Researcher: The target is a bacterial PIN domain-containing protein with this sequence: MIGLDTNVLVRFLTQDDPLQSAQANAFIERQLSPAEPGIIGHIVLCEVGWVLSRAYGYSREQVADALGALLTCRDFQVESPDLGILALQDYRHGTADFSDYLLGRAHQRLGARYTVTFDRKAAEVSQFALLA

The starting minibinder is: SPYLQAAIQALDGMVLIAINNRNAVIEAQRAREAGDEELEEQFLANVRGTSRLFLRNYRRLIEAVREEERES

A model of the two together, with the target as the first chain:
Amino acid sequence: MIGLDTNVLVRFLTQDDPLQSAQANAFIERQLSPAEPGIIGHIVLCEVGWVLSRAYGYSREQVADALGALLTCRDFQVESPDLGILALQDYRHGTADFSDYLLGRAHQRLGARYTVTFDRKAAEVSQFALLA
Amino acid sequence: SPYLQAAIQALDGMVLIAINNRNAVIEAQRAREAGDEELEEQFLANVRGTSRLFLRNYRRLIEAVREEERES
Repeated sequence: MIGLDTNVLVRFLTQDDPLQSAQANAFIERQLSPAEPGIIGHIVLCEVGWVLSRAYGYSREQVADALGALLTCRDFQVESPDLGILALQDYRHGTADFSDYLLGRAHQRLGARYTVTFDRKAAEVSQFALLA
Repeated sequence: SPYLQAAIQALDGMVLIAINNRNAVIEAQRAREAGDEELEEQFLANVRGTSRLFLRNYRRLIEAVREEERES
């Protein structure tokens, strides 16, 4: 199995670089399948969400649709995809970054009662508590 | 149902290709407005280059729906 870097996924999704986007398209078509999926770690998933939002100006709905499709497409295998799906649900209903919700869900999986934060947006869900 | 779950996964694969294709067409449109016909054609070629990936997911969807009908 082969891991996918943030920039490969960004080129695939945004198509903003004609050479690298074509290379990403061809790689995903030719090398990835349900039998041999591309690996997407949580770090990469969060970076994709952040890059699409901050660098490409995607709306939260556009980011959620892209991340949701990455989480469920058979040609990819996301690290602990159930945590990603839960975080995506939080993201659709909240105002913080996707990475905040994934952090909160990952900490819960590890046994945390909550995660302390200075981020008021993240603290709107019970996975977090505002530190001041 | 495992077949309905497979259908949703196939649809999400098509969502990814739709996002890809829409962005490639937008980039082709920007290239045309800038008068760069070679760049426009590169982006359109990229759209055509993903057609098999889209159809692969569509085929997965149809297979999943047919399997659901057999099991129901």

Modeller: All structures and binding effects here are computed predictions that only experiments could confirm.

Researcher: The first trial is N20T. On the binder's first helix, N20 hydrogen-bonds to the target's N25 and F12 backbone and rests against its Q15. What happens?

Modeller: The modelled interaction gets much stronger, and this variant becomes the template, the design that further edits build on. T20 gives up those hydrogen bonds and packs against target F12. A compact, less polar side chain probably suits that aromatic neighbor.

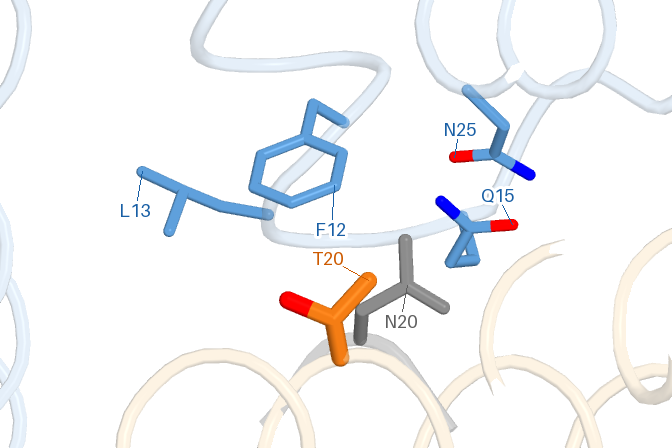
N20T beside target F12, L13, Q15 and N25, with the old side chain gray, the new one orange and target residues blue. Here and below, any dashes link polar atoms that lie close in one sampled model; only those that persist from model to model count as bonds in the text.

Researcher: What about N46L with T50N, on the second helix? N46 hydrogen-bonds to the backbone of target P18 and touches A22, while T50 only grazes target Q15 and N25.

Modeller: The pair is strongly disfavored by the calculation. L46 lies against target S21 and A22, and N50 hydrogen-bonds to target Q15 and N25. Leucine's side chain cannot make the backbone bond, which may be the cost, though either edit could be responsible.

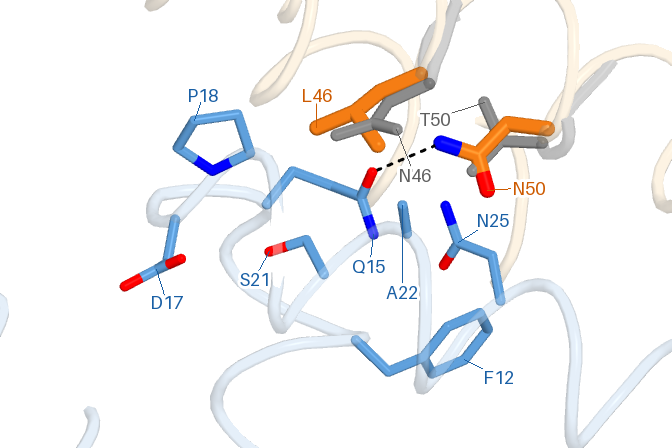
N46L and T50N near target Q15, P18, S21, A22 and N25.

Researcher: Binder L53 sits against target F12, I28 and E29. How does L53E fare?

Modeller: The modelled interaction gets far weaker, and the binder cannot be placed reliably. A likely reason is that glutamate puts a charge against hydrophobic F12 and I28 of the target, right beside its acidic E29.

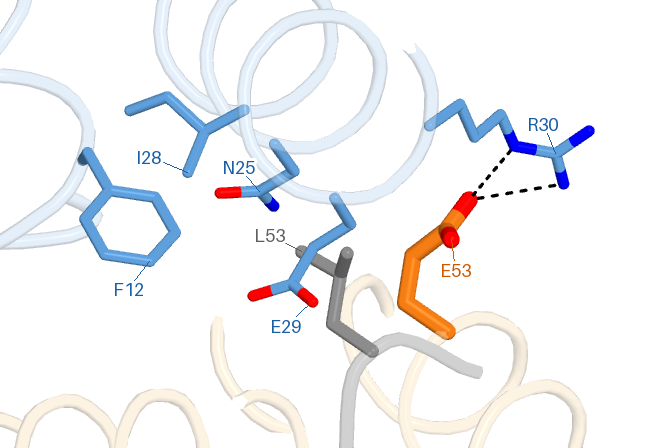
L53E with target F12, N25, I28 and E29.

Researcher: And R56F? Binder R56 hydrogen-bonds to the target backbone at I28, E29 and L32, and forms a salt bridge with D75.

Modeller: It is heavily disfavored by the calculation. No dependable arrangement of the complex emerges. Phenylalanine has neither a charge nor side-chain hydrogen-bond donors, so it presumably cannot replace arginine's links to the backbone carbonyls and the acid.

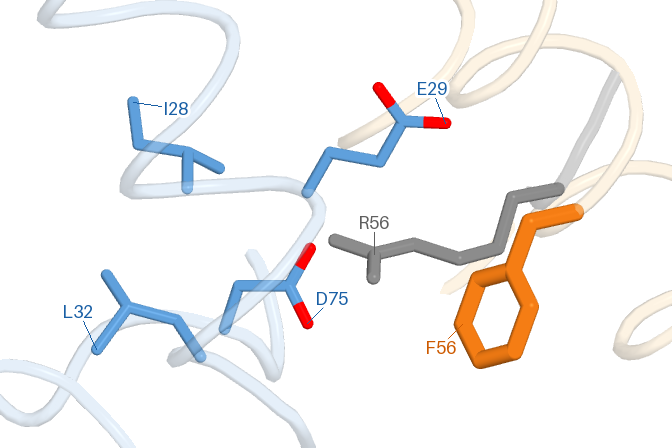
R56F laid onto the template's pose, near target I28, E29, L32 and D75.

Researcher: Next is N46V alone, replacing the asparagine that bonds to the target's P18 backbone and touches its A22.

Modeller: That makes the modelled interaction much weaker. V46 contacts target Q15, P18 and A22 without the backbone bond, and binder N23 loses its hydrogen bond to target Y58. Together with the leucine variant, this suggests that nonpolar packing is a poor substitute for the amide at 46.

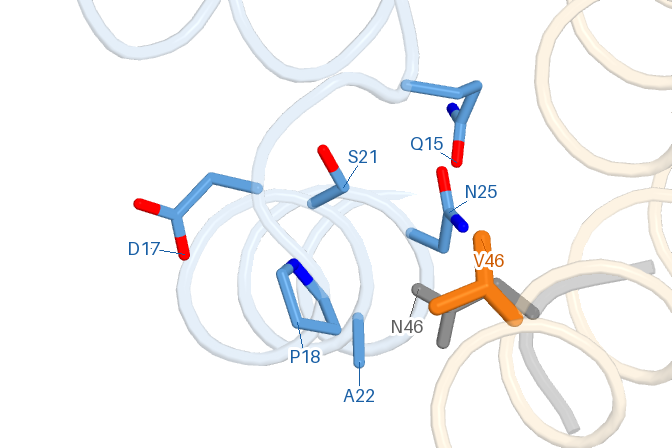
N46V among target Q15, P18, S21 and A22.

Researcher: Binder R60 leans on target P34 and forms a salt bridge with D75. What does R60Y do?

Modeller: The modelled interaction is essentially unchanged, so the template keeps arginine. Y60 lies along target P34, R74 and D75 and hydrogen-bonds to D75, which may offset the lost salt bridge. The bond from binder N23 to target Y58 disappears here too, so it may matter little.

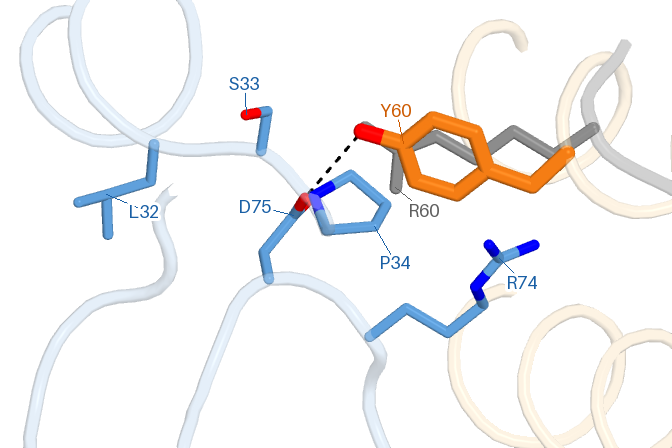
R60Y beside target P34, R74 and D75.

Researcher: How about R52H? Binder R52 rests on target E29 and makes a salt bridge with it.

Modeller: This edit is disfavored by the calculation. H52 hardly reaches target E29. Histidine is shorter and mostly uncharged at neutral pH, so the missing charge pair is the likely cause.

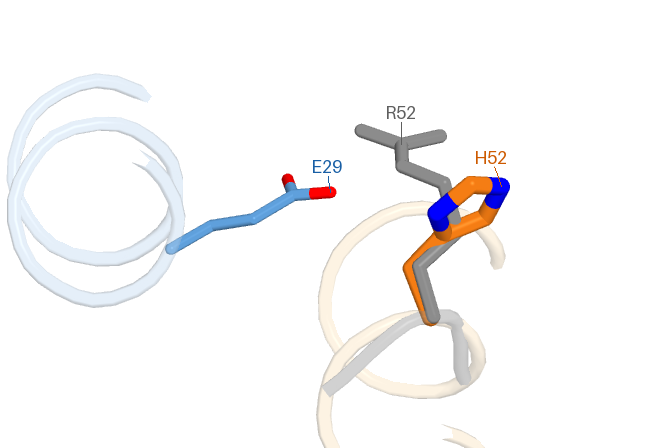
R52H and target E29.

Researcher: Binder F43 covers target D16 and P18. What follows from F43G?

Modeller: The modelled interaction gets weaker. G43 makes no lasting contact with the target. Aromatic rings pack well on proline, so removing this one probably costs useful surface, and glycine may also loosen the helix.

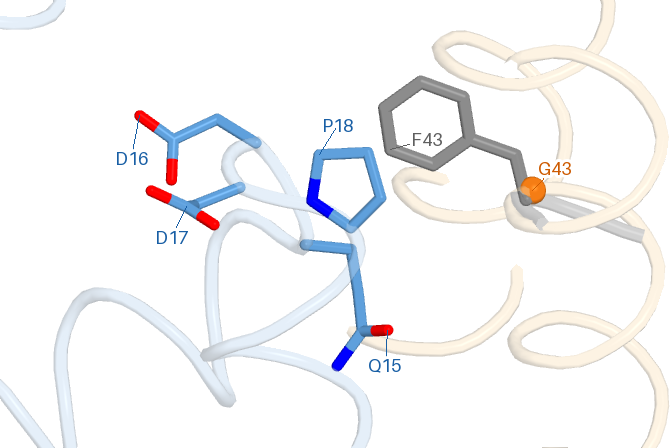
F43G near target D16 and P18.

Researcher: Its neighbor, binder Q42, also touches target P18. What about Q42A?

Modeller: The calculation disfavors it. The binder adopts a different pose, with A42 against target I85 and Q89. Glutamine may help hold the original placement, but with the whole binder moved, local contacts cannot settle the cause.

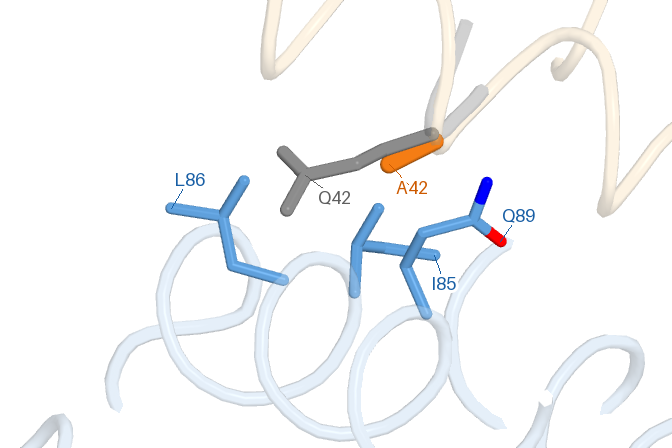
Q42A with the old binder laid onto the new pose, near target I85, L86 and Q89.

Researcher: Now N23G with R60K. Binder N23 hydrogen-bonds to the target's L13 backbone and Y58 and touches T14 and Q15. Binder R60 meets target P34 and pairs with D75.

Modeller: Together they weaken the modelled interaction. G23 merely brushes the target, and K60 has no stable partner despite keeping the positive charge. Both positions lose their polar links, so the blame cannot be assigned to one.

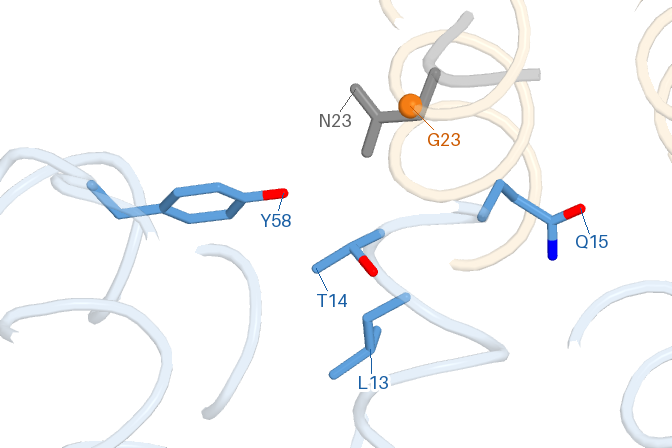
N23G with target L13, T14, Q15 and Y58.

Researcher: What of N23S with F43N? That changes the same asparagine, bonded to target L13 and Y58, and the ring over target D16 and P18.

Modeller: This combination is disfavored by the calculation. S23 keeps the bond to the target's L13 backbone and the contacts with T14 and Q15, but misses Y58. N43 only skims target Q15 and P18. Losing the ring would fit the F43G result, although serine may contribute.

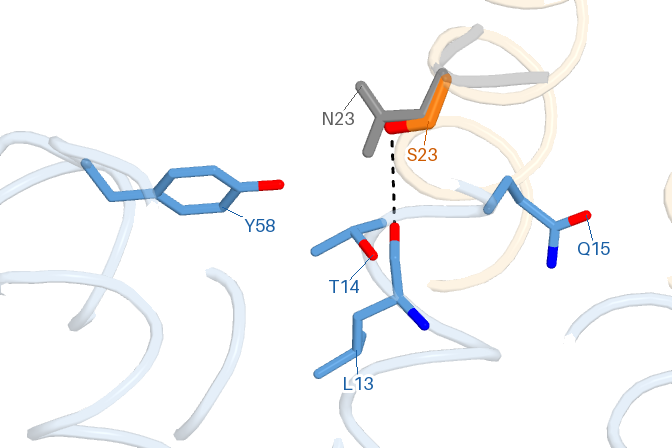
N23S beside target L13, T14, Q15 and Y58.

Researcher: Binder A24 touches target Q15. How does A24Q turn out?

Modeller: The modelled interaction becomes far weaker. Q24 gains a hydrogen bond to target Q15, while binder N23 loses its contact with that residue. Those changes hardly explain so large an effect, but the longer side chain may crowd a spot where alanine fits.

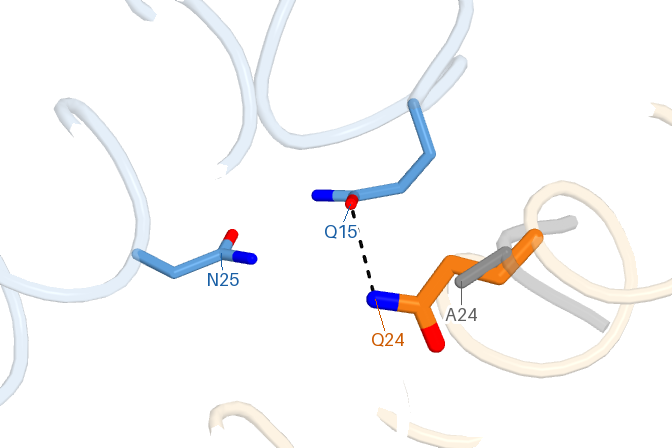
A24Q near target Q15 and N25.

Researcher: Next come T20V and F43H together. Binder T20 sits on target F12, and binder F43 on target D16 and P18.

Modeller: The pair is favored by the calculation, and both edits enter the template. V20 reaches target F12, L13 and Q15, while H43 keeps a ring on target P18. Valine has threonine's shape with a methyl in place of the hydroxyl, which plausibly suits this hydrophobic patch, but neither edit is tested alone.

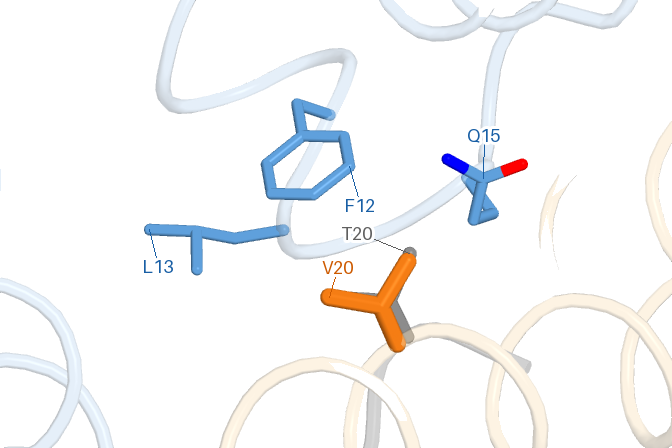
T20V with target F12, L13 and Q15.

Researcher: What about G13L with R56W? Binder G13 scarcely meets target C73. Binder R56 still bonds to the target backbone at I28, E29 and L32 and pairs with D75.

Modeller: With these, the modelled interaction gets weaker. The pose changes, putting L13 of the binder against target F12 and I28, while W56 touches and hydrogen-bonds to target E29. Losing arginine's network is a plausible cost, as with R56F, but the added leucine and the shift blur the picture.

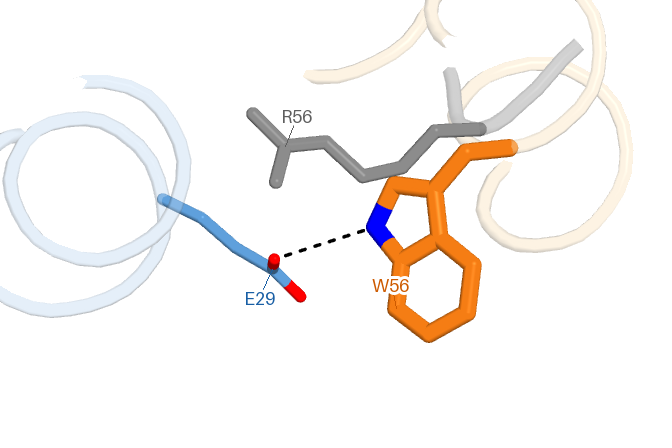
R56W near target E29, with the old binder laid onto the new pose.

Researcher: And A24Y with R52Y? Binder A24 lies against target Q15, and binder R52 forms the salt bridge to target E29.

Modeller: They are strongly disfavored by the calculation, which leaves the binder's placement uncertain. Tyrosine may be too bulky at 24, and it removes the charge at 52. Both readings agree with the earlier single edits at these positions.

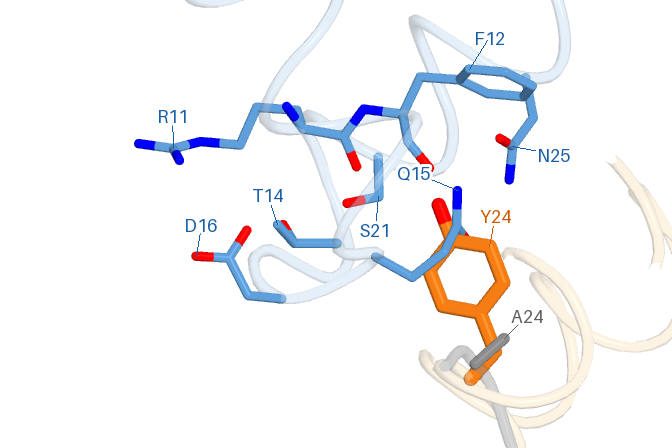
A24Y laid onto the template's pose, near target F12, T14, Q15 and D16.

Researcher: Consider Y3H with I17M. Binder Y3 has no regular contact with the target, and binder I17 rests on target F12.

Modeller: The calculation shows no clear preference, and the template stays. H3 remains off the interface, and M17 still packs against target F12. Another hydrophobic side chain of similar size seems able to do the same job.

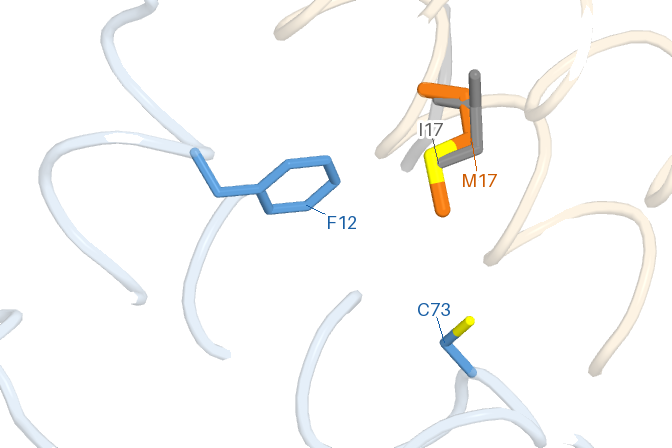
I17M beside target F12 and C73.

Researcher: What does Y3H do alone, given that the tyrosine has no steady partner on the target?

Modeller: The modelled interaction stays about the same, so the edit is not kept. Histidine finds no partner either, which probably explains the indifference. This also suggests that I17M was roughly neutral in its own right.

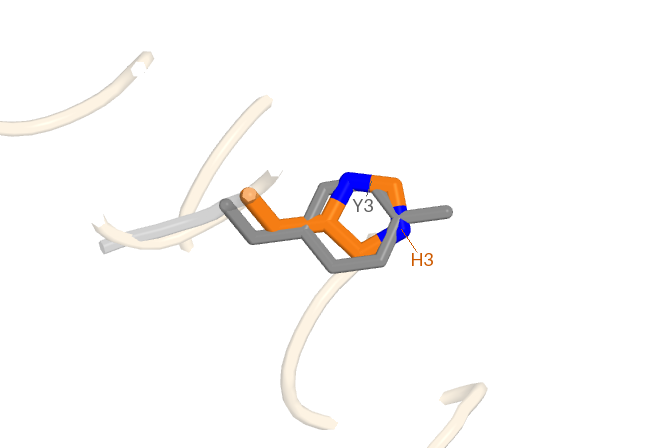
Y3H, with no target residue near enough to draw.

Researcher: Binder Q9 touches target R74 and hydrogen-bonds to it. What happens with Q9D?

Modeller: The modelled interaction gets stronger, and the edit joins the template. D9 forms a salt bridge with target R74, and binder L16 gains contact with target L70. A carboxylate likely complements the positive arginine better than a neutral amide does.

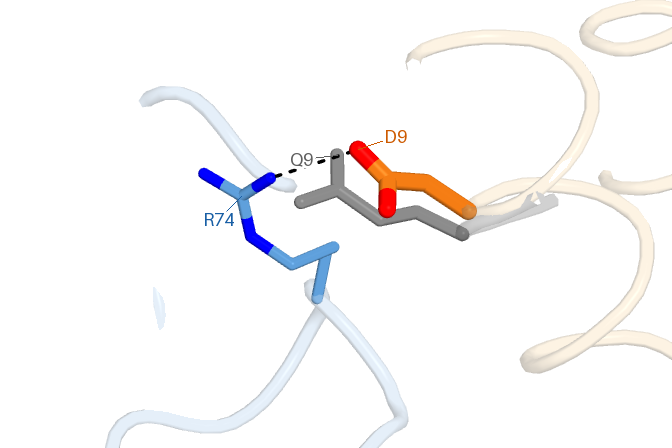
Q9D and target R74.

Researcher: Which design comes out best overall?

Modeller: The one carrying Q9D, N20V by way of threonine, and F43H. The calculation strongly favors it over the start, and its interface is predicted with confidence. Its sequence is: SPYLQAAIDALDGMVLIAIVNRNAVIEAQRAREAGDEELEEQHLANVRGTSRLFLRNYRRLIEAVREEERES

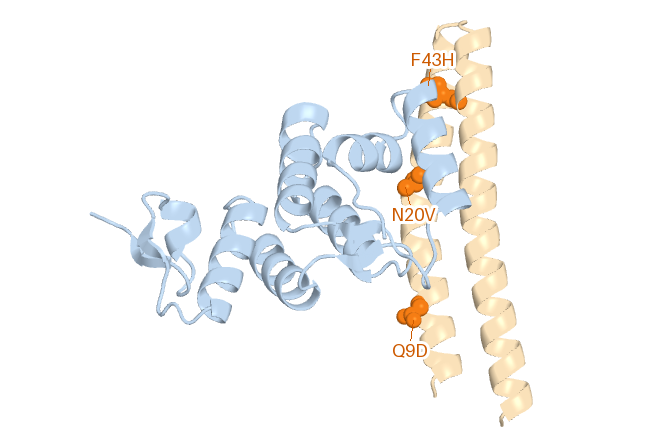
The whole final complex, with the target pale blue, the binder pale orange and side chains that differ from the start as orange spheres.

Researcher: So what does this target want from a binder?

Modeller: The predictions favor a hydrophobic center around target F12, formed by binder L16, I17, V20 and L53. Position 20 appears to prefer a small, branched side chain, and 17 tolerates methionine. The role of L16 rests on its contacts alone.

Around that center, they favor complementary charges: binder D9 with target R74, binder R52 with target E29, and binder R56 and R60 with target D75, though tyrosine serves about as well at 60. They also favor keeping the binder's hydrogen bonds to the target backbone, from N46, R56 and, less certainly, N23. Over target P18, the preferred binder residues are glutamine at 42 and a ring at 43.

The changes to avoid, by these predictions, are an acid at binder position 53, bulk at 24, a nonpolar side chain at 46, an aromatic replacement for arginine at 52 or 56, and cutting back the side chains at 42 or 43.